User: The target is an HD domain-containing protein from Opitutae.

Target sequence: MEFLEQKSPFFHSSIHGIRHWKTVERNGLYLSKFTGADRSVISYFAYLHDCMRQNDHIDPDHGLRGAKFAQEHRSIIDLDDDQFEKLYFACENHTEGESTACETINTCLDADRLDIGRVGFIVDSFYLSSTEAKRISEEKDFQVLESKN

Starting binder: SENLTPEEKFQRRFFESFKSFLENLPPEVENIPAFKEEIQESKALFASPDALDYFLENFEEMARIFESFRRALL

A model of the two together, with the target as the first chain:
């Protein structure tokens, strides 16, 4: 956490900073109970996916910059190579990525997309992969995400 | 209605999503200078009584604008 506060330009952003990252982690850990996704990958994704943003608007390469930042600091990331490959892919593709065969990647993307309401968008099940994420969106049952994991 | 094709249902859902976004923008998003002109143009479009018809006739352009906002802010 202190490392990211020192290295991330947008750690304190009201839209794409630490508050959003903590929410993404909470969402992902909740969803992992249903999807079986890798919880360590989810936690790293939550704090890394937007960490290299340069602004709160058009920044199309920020996902790749986050993935490359993770690779640059690979030695302090406690994941095996298979887990790291999932983290890298999820970070790189989190804005535009579609559903994959990997439940861990899909859960990461769902976790991020469940927080789109912070900027005024309706959370739309069209952009979600997992059954539980779609259920939350369609039933507007967002309160379950605020429960302890 | 029951006679809408799946494509028409999707396009109308997209219209309602875009409208809701424009109606529910938080101040910190609405005040982003890079978006201000496009937001104002979109709000003016959605205020028109012909907004839905225009949206459906120009769906690809409207979808690009919506997705541009969504990708930028996600």
């Amino acid at each position: 956490m202190e490392f990211l506060e020192q290295k991330s330009p947008f750690f304190h952003s009201s839209i794409h900073g630490i508050r959003h990252w903590k929410t993404v982690e909470r969402n992902g850990l909740y969803l992992s109970k249903f999807t079986g996704a890798d919880r360590s990958v989810i936690s790293y994704f939550a704090y890394l996916h937007d960490c290299m943003r340069q602004n709160d608007h058009i920044d199309p390469d920020h996902g790749l910059r986050g993935a490359k930042f993770a690779q640059e600091h690979r030695s302090i990331i406690d994941l095996d190579d298979d887990q790291f490959e999932k983290l890298y892919f999820a970070c790189e593709n989190h804005t535009e990525g579609e559903s994959t065969a990997c439940e861990t990647i899909n859960t990461c993307l769902d976790a991020d997309r469940l927080d789109i309401g912070r900027v005024g968008f309706i959370v739309d099940s069209f952009y979600l992969s997992s059954t539980e994420a779609k259920r939350i969106s369609e039933e507007k049952d967002f309160q379950v995400l605020e429960s302890k994991n | 209605s029951e006679n809408l094709t799946p494509e028409e249902k999707f396009q109308r859902r997209f219209f309602e999503s875009f409208k809701s976004f424009l109606e529910n923008l938080p101040p910190e998003v609405e005040n982003i200078p890079a978006f201000k002109e496009e937001i104002q143009e979109s709000k003016a479009l959605f205020a028109s009584p012909d907004a839905l018809d225009y949206f459906l006739e120009n769906f690809e352009e409207m979808a690009r604008i919506f997705e541009s906002f969504r990708r930028a802010l996600l």

Reply: All structures and binding outcomes here are computer predictions, not measurements.

User: What do D50G and A72S do in the first trial?

Reply: Predicted affinity is essentially unchanged, so the starting design remains the parent. Binder position 50, in a loop, makes no lasting contact either way. In helix 4, Ser72 keeps alanine's backbone hydrogen bond to target Arg53 and its packing on His57, though it loses Ile58.

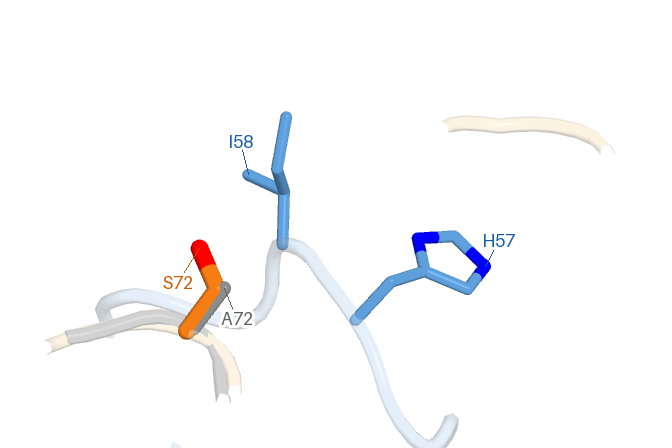
A72S beside target His57 and Ile58, with the old side chain gray, the new one orange and target residues blue. The close-ups each come from a single predicted structure, whose polar contacts are dashed; a bond that most other predictions lack is treated as absent in the text.

User: What about F10M with L74W?

Reply: Predicted affinity falls sharply, and no reliable pose emerges. In the parent, Phe10 rests on target Phe126, while the terminal Leu74 nestles among target Thr95, Asp112, Arg113 and Ile116. Tryptophan may be too bulky there, though either edit could be responsible.

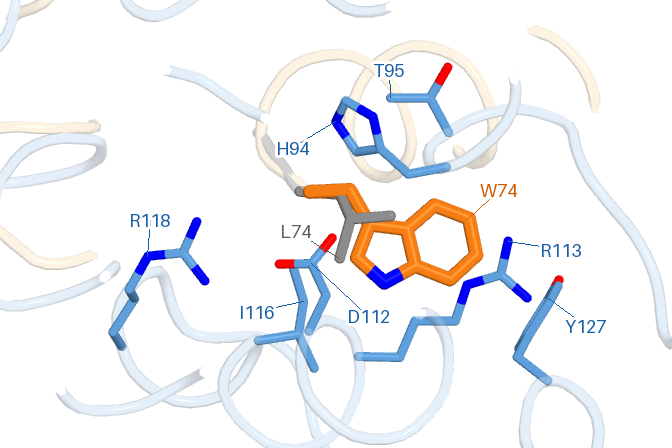
L74W among target Thr95, Asp112, Arg113 and Ile116.

User: And R71F with L73A?

Reply: This is a poorer predicted binder. Phe71 lies against target Thr95 and Glu96 but cannot form arginine's salt bridge to Glu96. Ala73 keeps the backbone hydrogen bonds to target His16 and Arg118, while neighboring Leu74 loses its own to Arg118. Either loss might matter.

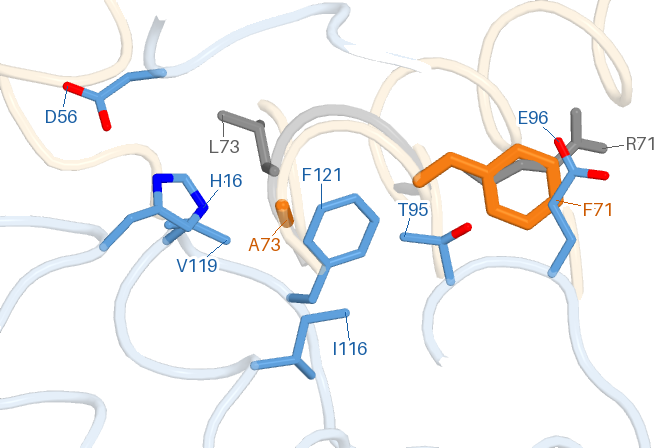
R71F and L73A near target His16, Thr95, Glu96 and Val119.

User: How do P26H and L73Y fare?

Reply: They are predicted to destabilize the complex severely, leaving its arrangement uncertain. The parent's Pro26 and Leu73 both touch target Val119, and larger, more polar rings may fit that hydrophobic spot badly.

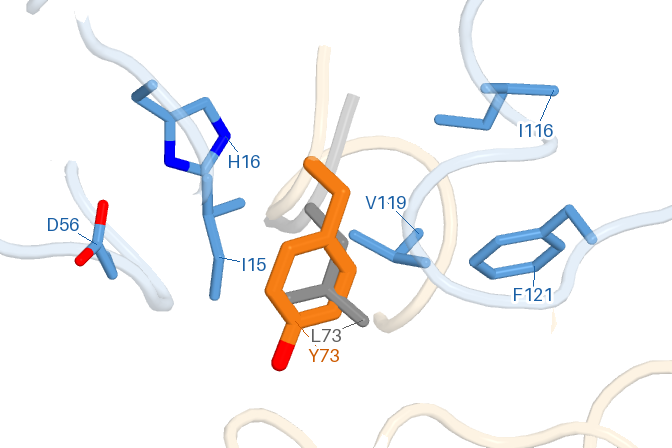
L73Y near target His16, Ile116 and Val119.

User: What happens with P26L and A72I?

Reply: Predicted affinity falls. Loop residue 26 shifts from target Val119 to Ile15, and binder Val29 and Leu73 also lose Val119. Ile72 retains alanine's contacts, so the cost may lie in the weaker coverage of Val119.

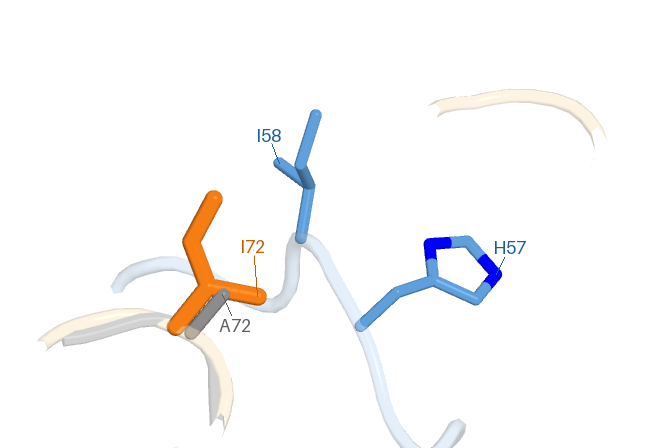
A72I beside target His57 and Ile58.

User: Next, S17V and E67R?

Reply: The pair makes a poorer predicted binder. Glu67 packs against and hydrogen-bonds to target Tyr127, whereas arginine, which cannot accept that bond, loses contact. Val17 gives up serine's faint touch on target Ile122 and Asp124, and binder Phe10 leaves target Phe126.

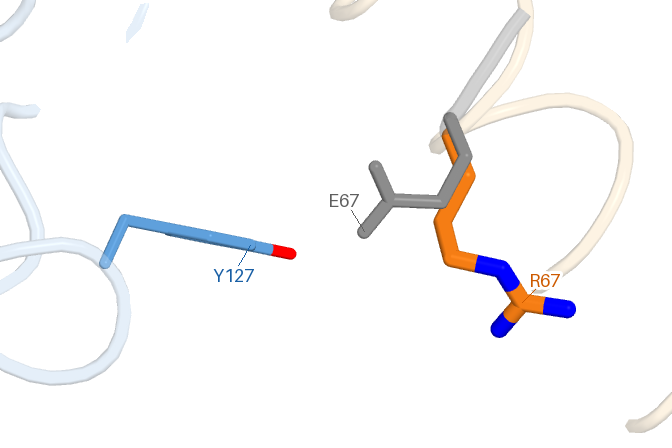
E67R near target Tyr127.

User: What about R13K plus L74F?

Reply: Predicted affinity plunges, with no trustworthy pose. The parent's Arg13, in helix 1, forms a salt bridge with target Asp124, which the shorter lysine may miss. Both aromatic replacements for Leu74 accompany large drops, suggesting limited room, although neither comes alone.

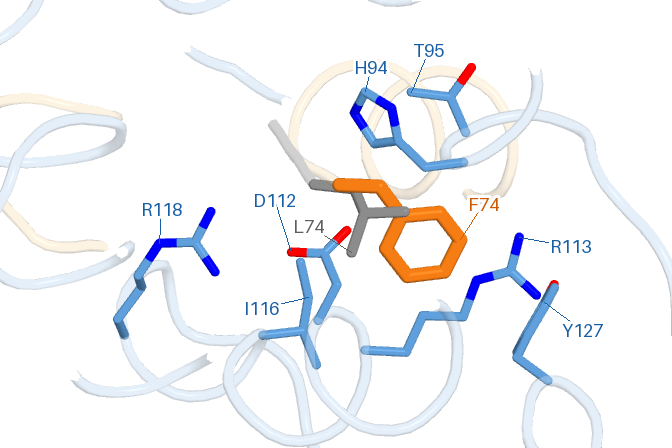
L74F among target Thr95, Asp112, Arg113 and Ile116.

User: And F10L with E67P?

Reply: The result is a much poorer predicted binder that cannot be placed with confidence. Leucine removes the ring facing target Phe126. Proline removes the hydrogen-bond partner of target Tyr127 and probably distorts helix 4.

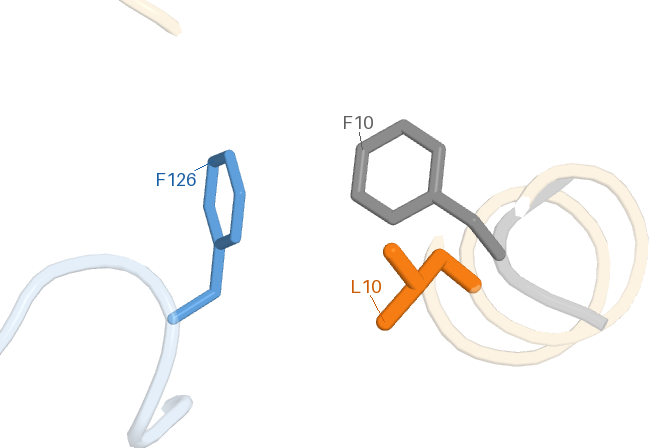
F10L near target Phe126, with the variant laid onto the parent's pose.

User: What comes of F14Y and V29A?

Reply: Predicted affinity drops steeply, and the pose is unresolved. In the parent, Phe14 only grazes target Tyr127, and Val29 in helix 2 leans on target Val119. These modest contacts do not explain so large a change.

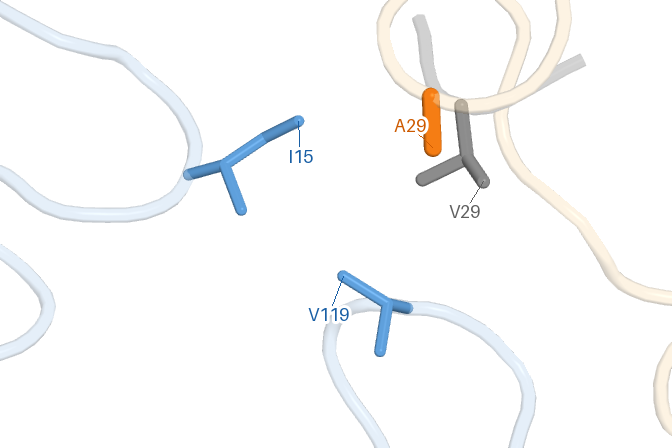
V29A near target Ile15 and Val119.

User: How about R13L and F21M?

Reply: They are predicted to destabilize the complex. Met21 covers target Gly120 and Phe121 as phenylalanine does, but uncharged Leu13 cannot pair with target Asp124. Binder Phe10 also loses target Phe126, suggesting that this end of helix 1 loosens.

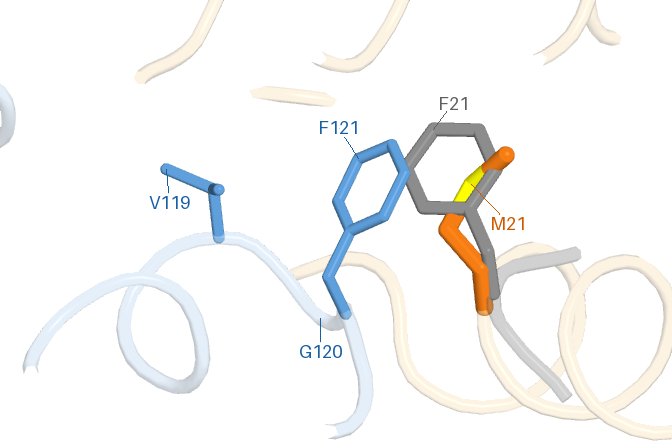
F21M beside target Gly120 and Phe121.

User: What do F35D and E67Q do?

Reply: Predicted affinity declines. Gln67 preserves glutamate's contacts with target Tyr127. In helix 3, Asp35 gains a hydrogen bond to target His57 but loses phenylalanine's packing on Ile58, so trading hydrophobic surface for charge is a plausible cost.

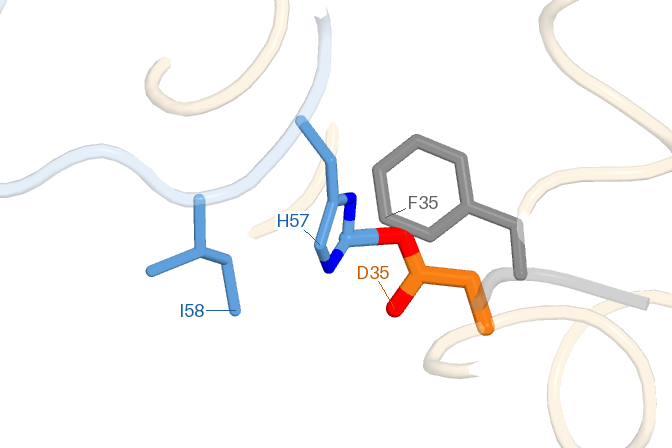
F35D beside target His57 and Ile58.

User: And R13K with F66W?

Reply: A poorer predicted binder results. Despite its charge, Lys13 does not hold target Asp124. Trp66 still meets target Phe121, but binder Phe10, Ser20 and Glu67 lose their packing on target Phe126, Ile122 and Tyr127, respectively. The larger ring may crowd this area.

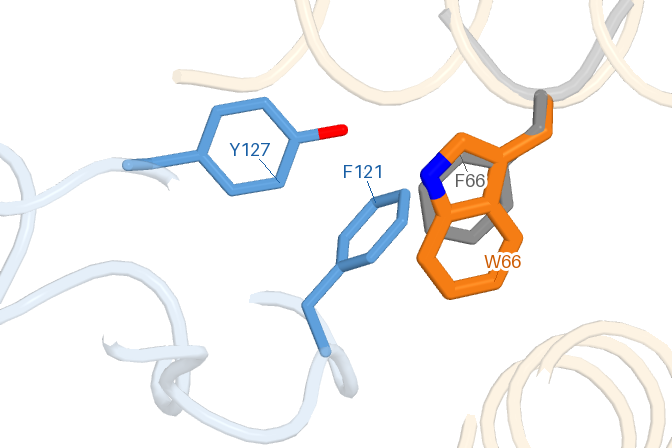
F66W near target Phe121 and Tyr127.

User: What about P26L with R70N?

Reply: The complex is predicted to be greatly destabilized, with no dependable pose. The parent's Arg70 lies along target Phe121 and Tyr127, despite the nearby positive charge of Arg113. P26L also appears in a milder decline, hinting that asparagine is too short to replace that packing.

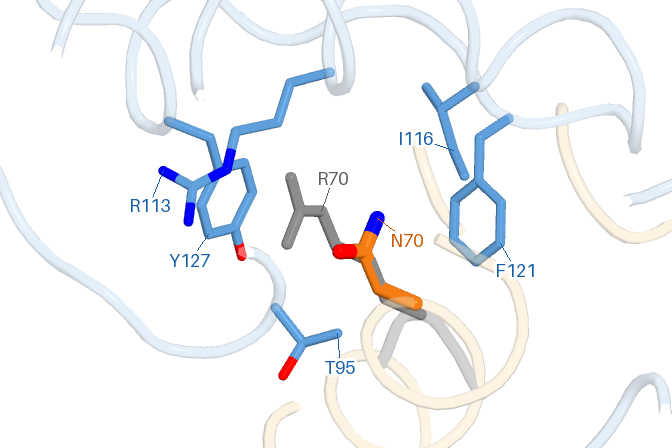
R70N near target Arg113, Phe121 and Tyr127.

User: How do R13A and A72M turn out?

Reply: Predicted affinity goes down. Ala13 loses the salt bridge to target Asp124, and binder Phe10 again parts from target Phe126. Met72 adds bulk without new partners, while binder Phe35 loses target Ile58, perhaps through crowding.

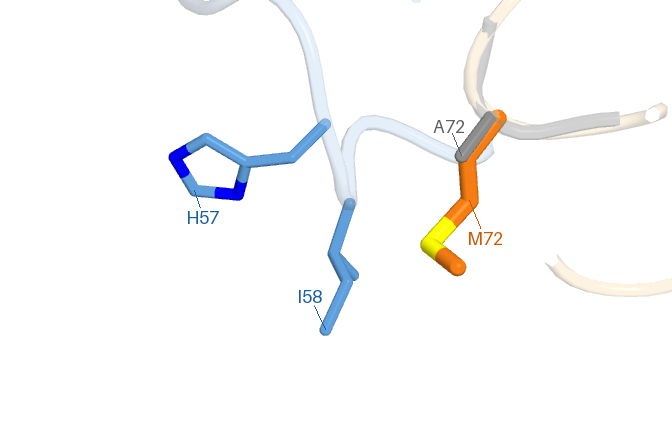
A72M beside target His57 and Ile58.

User: What happens with L25S and F66Y?

Reply: Predicted affinity rises, and this becomes the parent. Loop residue 25 only brushes target Val119, before and after. Tyr66 keeps target Phe121 and also reaches Tyr127, plausibly because its hydroxyl extends the ring without tryptophan's width. Binder Phe14 now packs on Tyr127 too, and Ser17 hydrogen-bonds to the backbone of target Ile122. These gains suggest a snugger fit, though neither edit is isolated.

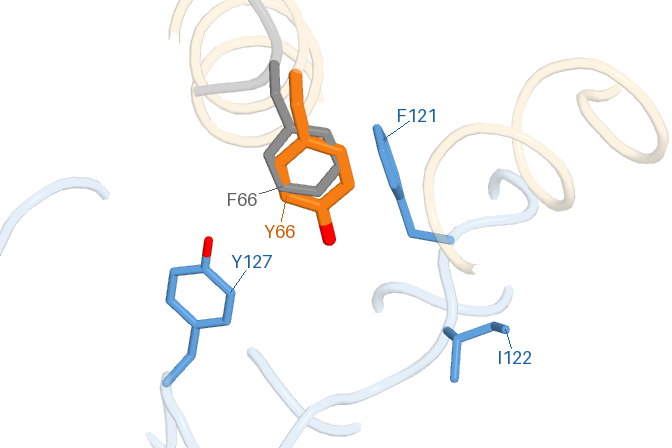
F66Y near target Phe121, Ile122 and Tyr127.

User: And I32A with S42Q?

Reply: This is a better predicted binder, so both edits carry forward into a new parent. Position 42 in helix 3 stays off the target. In a loop, Ala32 keeps target His57 but loses isoleucine's contact with Asp56. Binder Pro26 gains target Ile15 and binder Ala34 gains target Ile58, while binder Val29 loses contact. The smaller side chain may let the loop settle, but the contacts give no clear explanation.

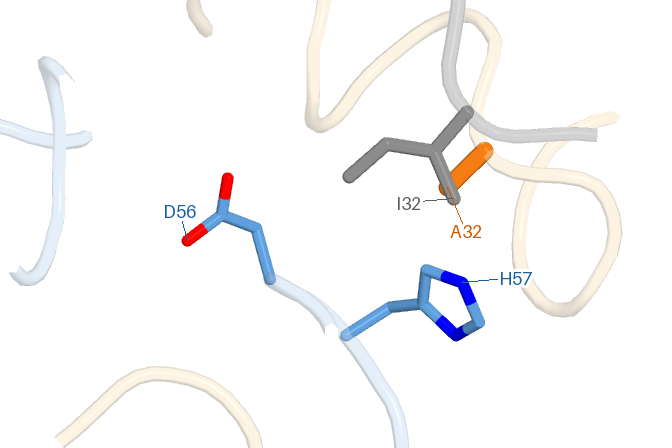
I32A beside target Asp56 and His57.

User: What about Y66D and L73D?

Reply: Predicted affinity falls a long way, so the parent stays. Asp66 scarcely reaches the rings of target Phe121 and Tyr127, and binder Glu67 loses Tyr127 as well. Asp73 keeps the backbone bonds to target His16 and Arg118 but puts a charge against hydrophobic Val119, which is probably costly.

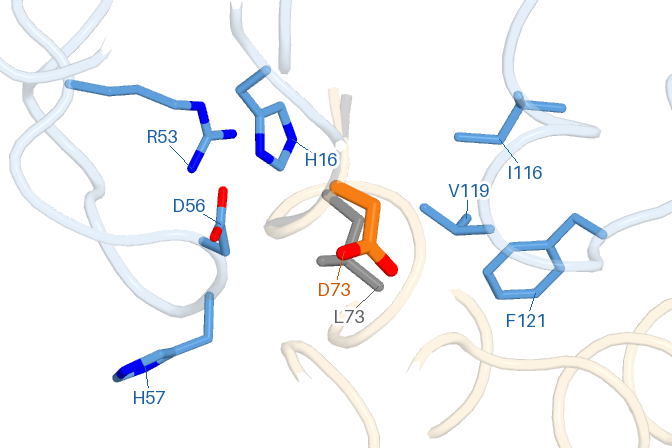
L73D near target His16, Ile116, Val119 and Phe121.

User: Which design is best overall?

Reply: The one carrying L25S, I32A, S42Q and F66Y. It is a far better predicted binder than the start, with a confidently modelled interface.

Final binder: SENLTPEEKFQRRFFESFKSFLENSPPEVENAPAFKEEIQEQKALFASPDALDYFLENFEEMARIYESFRRALL

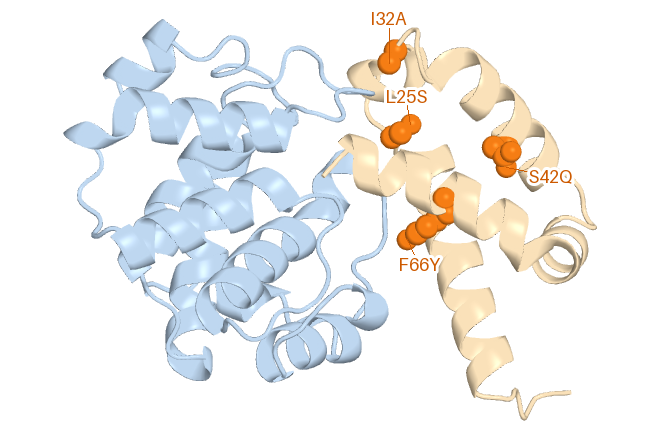
The final complex, with the target pale blue, the binder pale orange and side chains that differ from the start as orange spheres.

User: What does this target want from a binder?

Reply: Since the edits come in pairs, single-position preferences are inferences. The predictions favor covering target Phe121 and Tyr127 with binder Tyr66 and the long side chain of Arg70, plus a hydrogen-bond acceptor such as Glu67. At the binder's tip, they favor leucines at 73 and 74, whose backbones bond to the target around His16 and Arg118.

Along helix 1, they favor Arg13 for target Asp124, phenylalanines at 10, 14 and 21 for the target's aromatic rings, and Ser17 for the backbone of target Ile122. Binder Pro26 suits target Ile15 and Val119, while the patch at target His57 and Ile58 suits binder Phe35 with small residues at 32 and 72.

The predictions argue against aromatic rings at binder positions 73 and 74, bulk at 72, aspartate at 35, 66 or 73, proline in helix 4, and replacing Arg13, even with lysine.